# Fitting a helical minibinder to JARID1D

The starting design is a 93-residue helical minibinder with no settled way of sitting on its target, a domain of Jumonji/ARID domain-containing protein 1D (JARID1D). Every structure and every shift in binding described here is computed rather than measured.

Target sequence: GSSGSSGHSSAQFIDSYICQVCSRGDEDDKLLFCDGCDDNYHIFCLLPPLPEIPRGIWRCPKCILAECKQPPEAFGFEQATQEYSLSGPSSG

Starting design: PEARLIRRVMRVMRKIRMNLRAIRMMVRMHRRGRMHLSAEMLRMLIKVLRLDRMRTERYLEVIEEERIRESLRRLIEDLEEAIREVRELLANQ

In silico complex, binder last:
């Protein structure tokens, strides 16, 4: 039906956060934000599923794949690491 | 690099602050009788606030820049207060 020109409410400017896999916003304590693209995913909708919300930064498989395609120095994978190790370990 | 992470965190913090400001406005209007917030709407607002708080807490675990950490702590505090306010309204339904 195309009734009601006032079909949207003031909640429209508040994101309702939904999983990109199942398009549902239930089980919100299991919704995870991707820090690469800002999409939400239920941890049980991932492949493989995660047993709990990871701590810190998490990136979805789409973003990980996009990052993996970029660096030529990473073609041998962990070859010339970009994590700078200072010359020799320093004693603390 | 870390600069990209910081820019993303700042953008997300801005979005969360917009949500928070909008929700506080809605609560104020409801308390003054200028807007009615249904129980379903109140539960939605609590969901948004809780998810925003969880994300903010995760950023606090990884961000080292002290100015940003202070802003994250303050945002968490504001989110907790807003959750309490919306829960009060829901309990009165």
């Amino acid at each position: 039906g195309s009734s009601g020109s006032s079909g949207h409410s003031s909640a429209q400017f508040i994101d309702s956060y939904i999983c990109q896999v199942c398009s549902r916003g239930d089980e919100d304590d299991k919704l995870l934000f991707c820090d690469g693209c800002d999409d939400n995913y239920h941890i049980f909708c991932l492949l493989p599923p995660l047993p709990e919300i990871p701590r810190g930064i998490w990136r979805c498989p789409k973003c990980i794949l996009a990052e993996c395609k970029q660096p030529p120095e990473a073609f041998g994978f962990e070859q010339a690491t970009q994590e700078y190790s200072l010359s020799g370990p320093s004693s603390g | 690099p870390e600069a990209r992470l910081i820019r993303r965190v700042m953008r997300v913090m801005r979005k969360i602050r917009m949500n928070l400001r909008a929700i506080r406005m809605m609560v104020r209007m409801h308390r003054r009788g200028r807007m009615h917030l249904s129980a379903e709407m109140l539960r939605m607002l609590i969901k948004v606030l809780r998810l925003d708080r969880m994300r903010t807490e995760r950023y606090l675990e990884v961000i080292e820049e002290e100015r940003i950490r202070e802003s994250l702590r303050r945002l968490i505090e504001d989110l907790e207060e807003a959750i309490r306010e919306v829960r009060e309204l829901l309990a009165n339904q």

Each candidate is built on the running best and compared with it. All changes are in the binder.

## Along the second helix

What does E61L do?

Result: It is predicted to be neutral. Neither the glutamate nor the leucine version docks reliably, so there are no contacts to interpret.

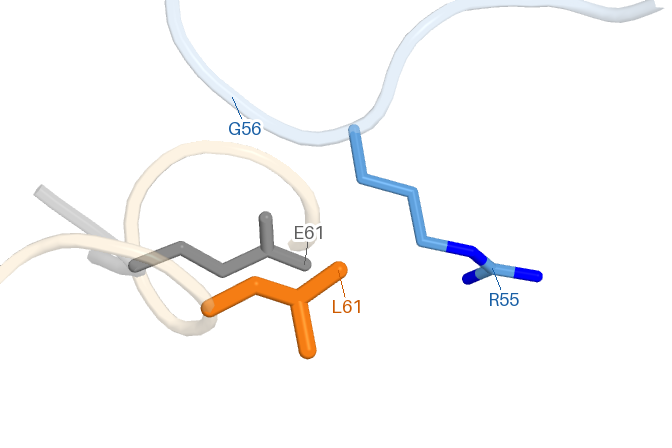
E61L near target Arg55 and Gly56, with the old side chain in gray, the new one in orange and target residues in blue. The close-ups each come from a single predicted structure, whose polar contacts are dashed; the text counts only contacts that most of the models share.

What about M44R, earlier in the helix?

Result: This candidate is expected to be a stronger binder and becomes the running best. A defined pose emerges, with Arg44 resting against target Ile14 and forming a salt bridge with Asp15. Arginine probably suits this spot because it offers both a greasy stem and a charged tip.

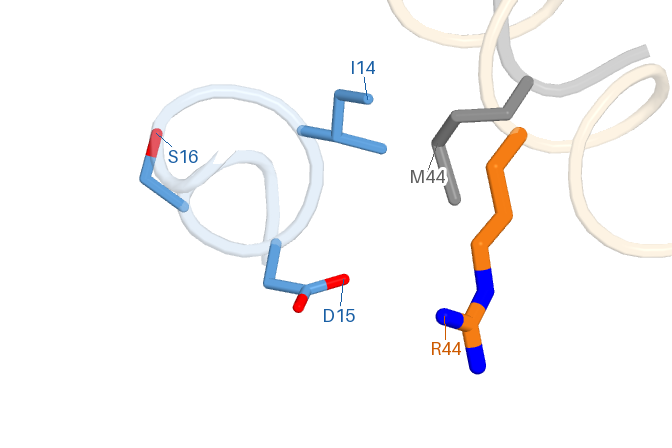
M44R with target Ile14, Asp15 and Ser16.

## Facing the target's aspartates

How does R50M+Y59F fare?

Result: The pair is predicted to destabilize the complex severely, and the pose becomes uncertain. Arg50 had paired with target Asp28 and Asp29, while Tyr59 hydrogen-bonded to Asp35 and lay against Ile57. A charge and a hydroxyl vanish together, so neither can be singled out.

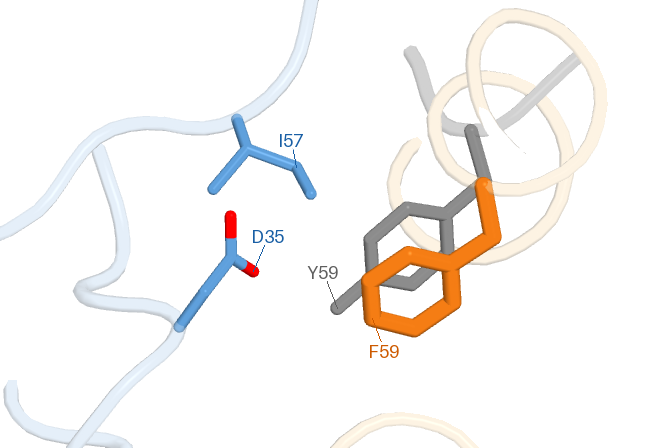
Y59F with target Asp35 and Ile57.

What happens with R55L?

Result: Binding is predicted to diminish sharply. Binder Arg55 had leaned on target Phe33 and bridged to Asp35 and Asp38. With leucine, no clear pose remains, perhaps because this acidic neighborhood favors a positive charge.

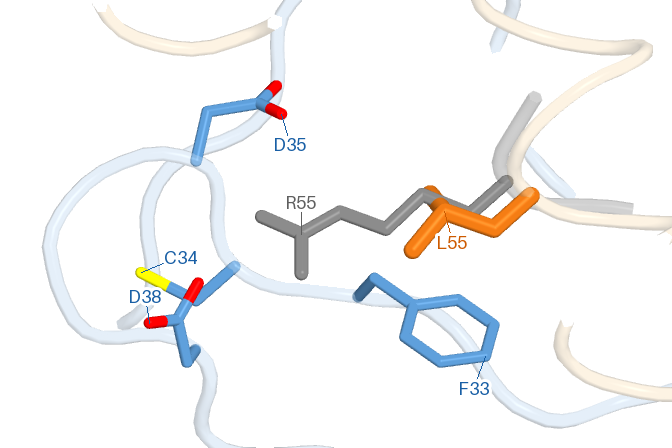
R55L with target Phe33, Asp35 and Asp38.

What does L51F bring?

Result: The model expects a much weaker binder. Leu51 had nestled among target Tyr17, Asp28 and Leu31. Phenylalanine leaves the docking unresolved, plausibly because its rigid ring is too bulky there.

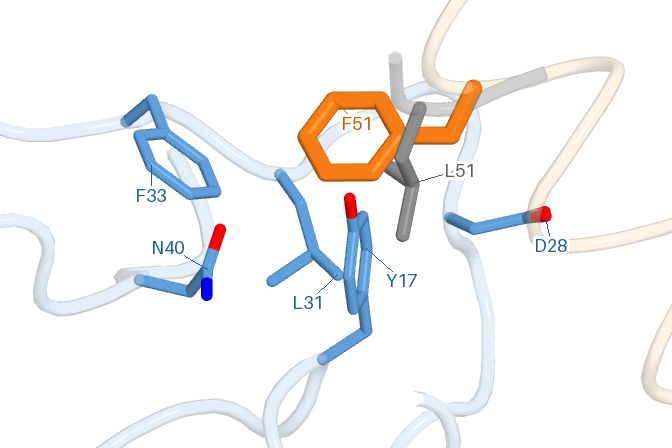
L51F with target Tyr17, Asp28, Leu31 and Phe33.

And Y59F on its own?

Result: It is predicted to be deleterious, though less so than with R50M. Removing the hydroxyl that bonded to target Asp35 is enough to unsettle the pose, which suggests that this bond matters and that R50M added its own cost.

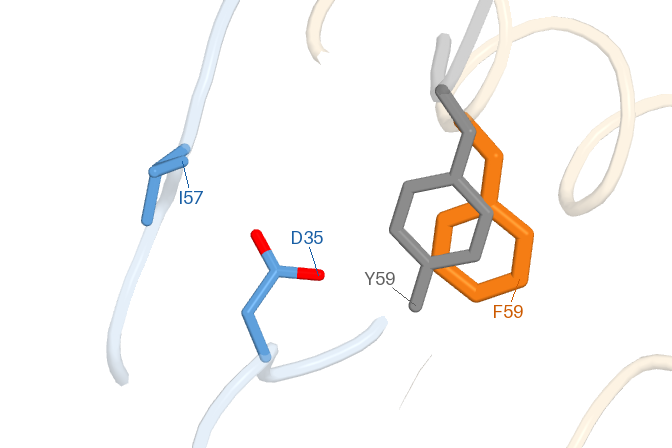
Y59F with target Asp35 and Ile57.

How does R50K compare?

Result: Predicted binding is essentially unchanged. Lysine only grazes target Asp28, giving up both of arginine's salt bridges. Meanwhile, binder Lys15 pairs with target Asp38 and binder Lys47 meets target Tyr17. These gains may compensate, or a nearby positive charge may suffice.

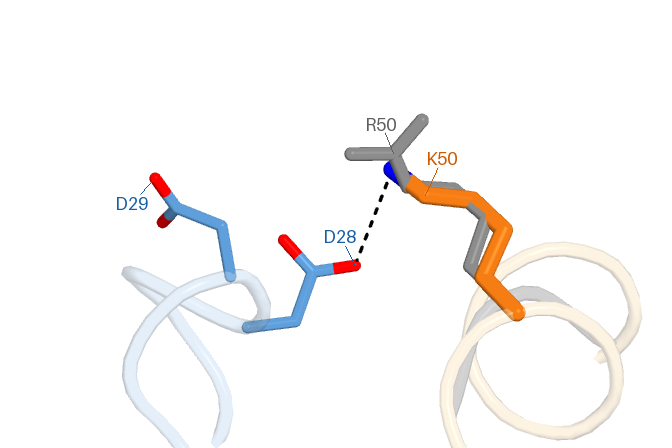
R50K with target Asp28 and Asp29.

## Around the target's Gly56 and Ile57

What follows from L5Q+E61L?

Result: The combination is predicted to be neutral, so the running best still carries only M44R. In the first helix, Gln5 touches target Ile57 just as leucine did. Leu61 settles against the target's Arg55, which glutamate only brushed. Binder Lys15 gains target Asp38, while binder Arg8 loses Asp35.

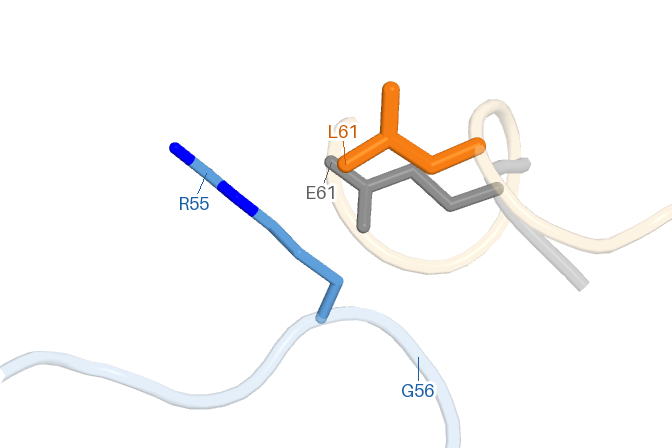
E61L with target Arg55 and Gly56.

## The stretch from Asp28 to Asp35

What comes of M54R+R55K?

Result: This pair is predicted to boost binding greatly, and both changes enter the running best. Met54 had simply rested on target Asp29 and Ile53. Arg54 hydrogen-bonds to the backbone of Asp28, Asp29 and Leu31 and lies against Phe33. Lys55 gives up arginine's salt bridges and sits against target Tyr17 and Phe33. Binder Arg8 also engages the target's Cys37 backbone and Asp38. How the two changes share the credit is unclear.

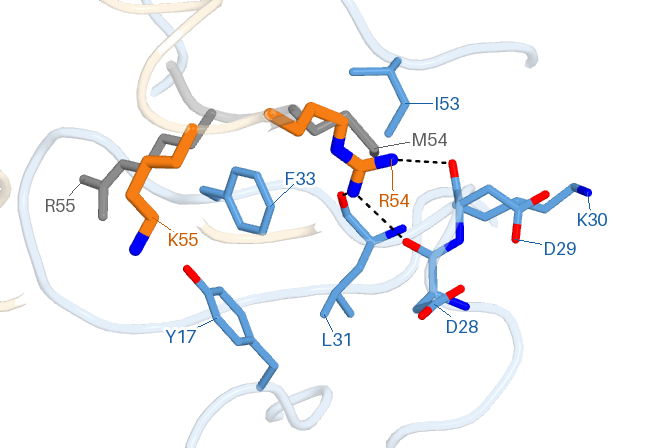
M54R+R55K with target Tyr17, Asp28, Asp29, Leu31 and Phe33.

What if K55R restores the arginine?

Result: A weaker binder is expected. Arginine keeps target Phe33 but loses Tyr17, and binder Arg8 lets go of Cys37 and Asp38. Binder Asn19 and Lys47 pick up Tyr17, apparently without making up the difference. Alongside Arg54, the slimmer lysine seems to fit better.

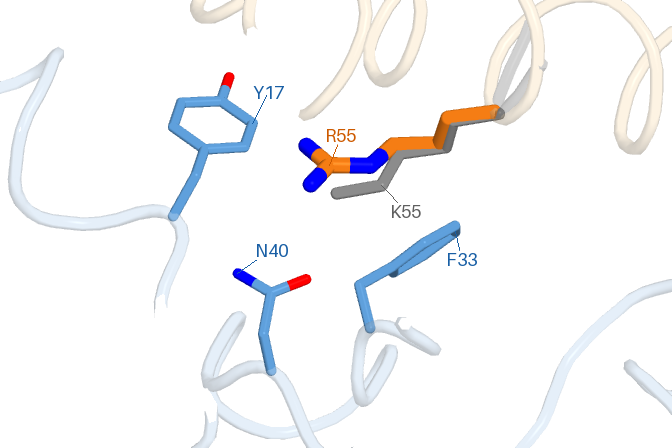
K55R with target Tyr17 and Phe33, the old binder laid onto the new pose.

What does R50Y do?

Result: It is predicted to diminish binding. The salt bridge to target Asp28 disappears, and tyrosine finds no lasting partner. Binder Val62 also slips off target Ile57. Since lysine was tolerated earlier, charge looks like the useful property here.

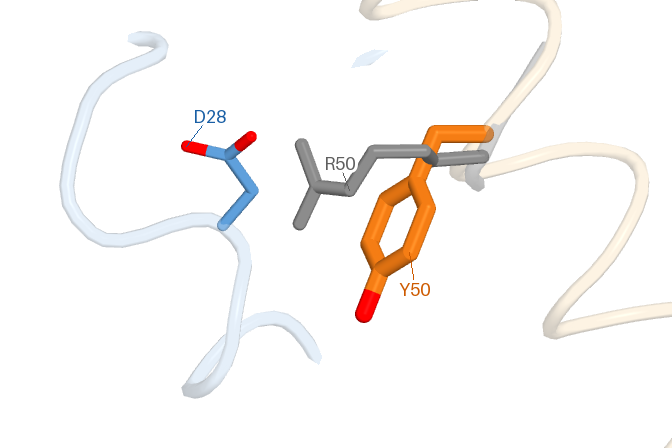
R50Y with target Asp28.

How does K55Q turn out?

Result: The change is predicted to destabilize the complex. Glutamine keeps target Phe33 and hydrogen-bonds to Asp35, but leaves Tyr17. Binder Arg8 loses Cys37 and comes close to the target's like-charged Arg59. Position 55 appears to prefer a positive charge combined with contact to both aromatic rings.

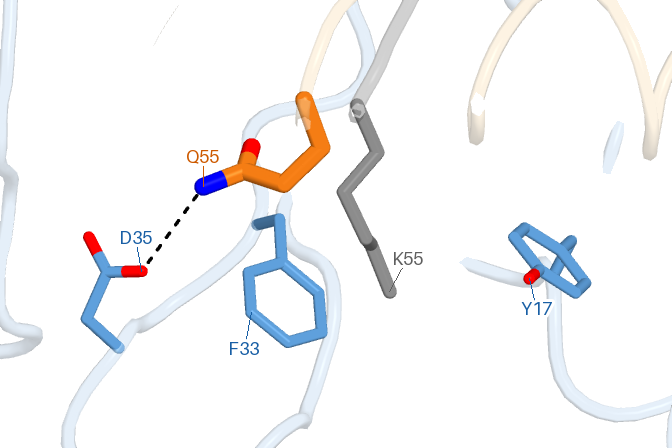
K55Q with target Tyr17, Phe33 and Asp35.

What about R54F?

Result: It is predicted to be strongly deleterious. Phenylalanine touches only target Ile53 and cannot donate arginine's backbone hydrogen bonds. Binder Arg8 again loses Cys37 and Asp38, although binder Arg11 takes up the latter. This suggests that Arg54 anchors the interface.

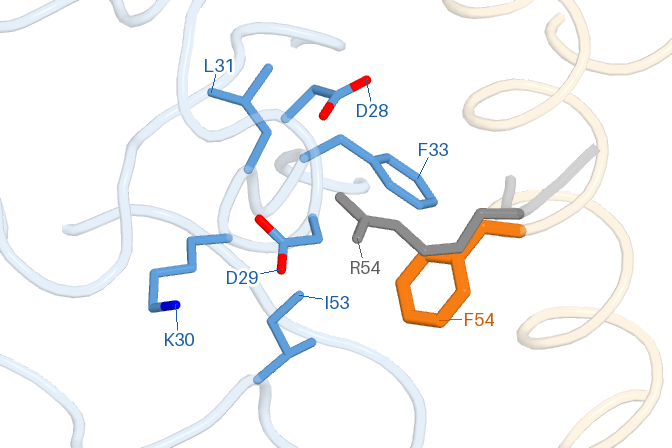
R54F with target Asp28, Asp29, Leu31 and Ile53.

Where does N19W+R54E lead?

Result: This candidate is expected to be a far weaker binder, and it has no dependable pose. Tryptophan adds bulk where Asn19, in the first helix, met target Phe13. Glutamate puts a negative charge where Arg54 bonded to an acidic loop. Either could be responsible.

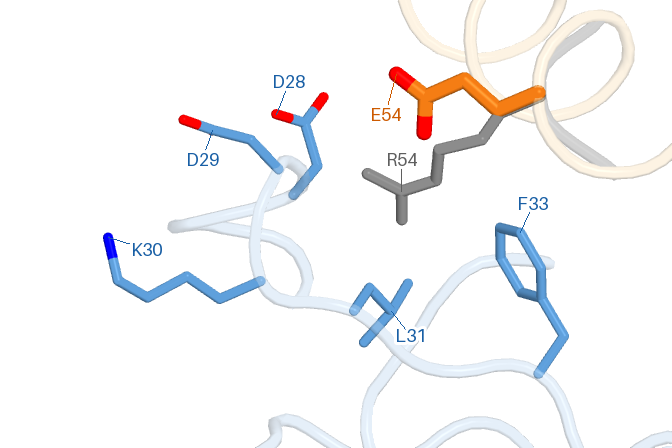
R54E with target Asp28, Asp29, Leu31 and Phe33, the variant laid onto the earlier design's pose.

What is the effect of R58H?

Result: It is predicted to be beneficial and joins the running best. Arg58 had formed a salt bridge with target Asp35 and bonded to the Gly56 backbone. Histidine hydrogen-bonds to Asp35 and lies against both residues, so a compact ring may fit here more snugly.

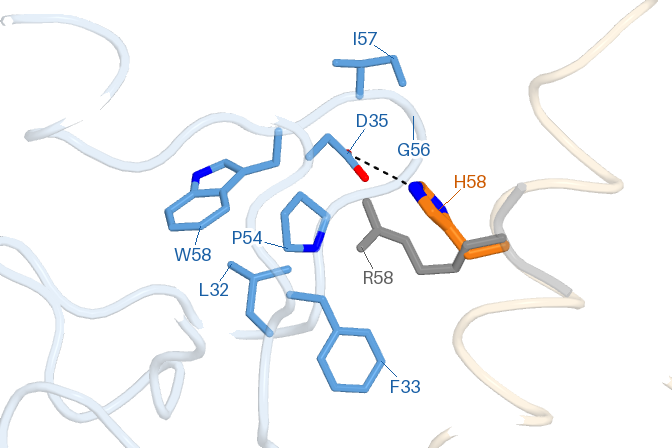
R58H with target Asp35, Gly56 and Ile57.

## The patch at Phe13 and Ile14

How does I23L+R44F do?

Result: Predicted binding diminishes steeply. Leu23, in the first helix, loses isoleucine's contact with target Phe13, and Phe44 meets Ser16 instead of Ile14. Binder Asn19 and Val48 also come away from Phe13. The whole patch seems to loosen, though neither change can be blamed alone.

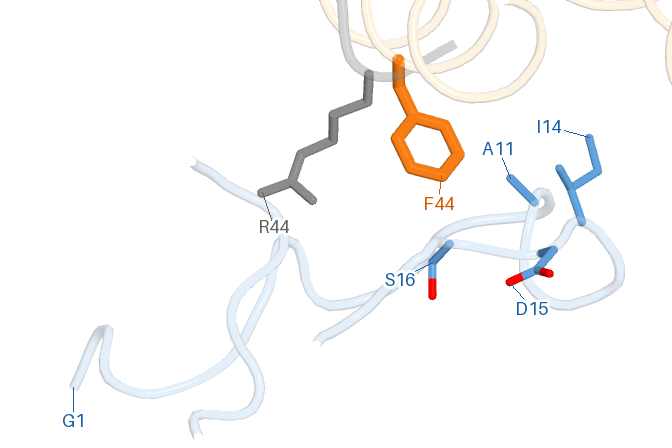
R44F with target Ile14, Asp15 and Ser16.

## What the target wants

The best design overall carries M44R+M54R+R55K+R58H. It has a well-defined modelled interface and is expected to be a much stronger binder than the start.

Final design: PEARLIRRVMRVMRKIRMNLRAIRMMVRMHRRGRMHLSAEMLRRLIKVLRLDRRKTEHYLEVIEEERIRESLRRLIEDLEEAIREVRELLANQ

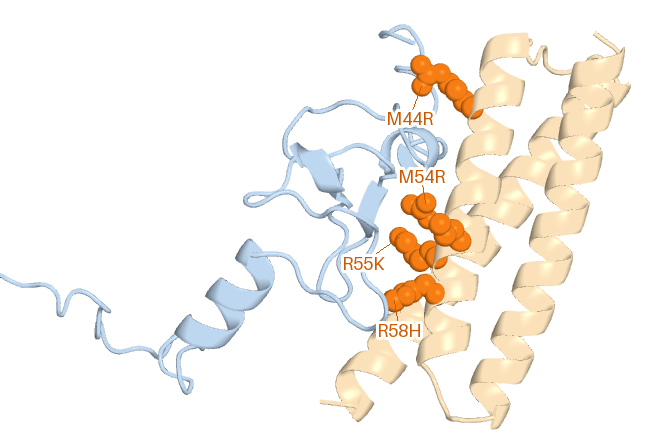
The final complex, with the target in pale blue, the binder in pale orange and the changed side chains as orange spheres.

The predictions favor a second helix centered on Arg54, which bonds to the target's backbone at Asp28, Asp29 and Leu31. Beside it, they favor Leu51 and Lys55 against target Tyr17 and Phe33, and a positive residue at binder position 50. Target Asp35 is best served by hydrogen bonds from His58 and Tyr59, with the first helix's Arg8 reaching Cys37 and Asp38.

At the other end, the models cover target Phe13 and Ile14 with binder Asn19, Ala22, Ile23, Met41, Leu45, Val48 and Arg44, whose early salt bridge to Asp15 does not persist. Binder positions 5 and 61 appear more tolerant.

The predictions argue against aromatic rings at binder positions 50, 51 and 54, against uncharged residues at 55, and against removing Tyr59's hydroxyl. Although the target surface is acidic, arginine is not always preferred: lysine does better at 55 and histidine at 58.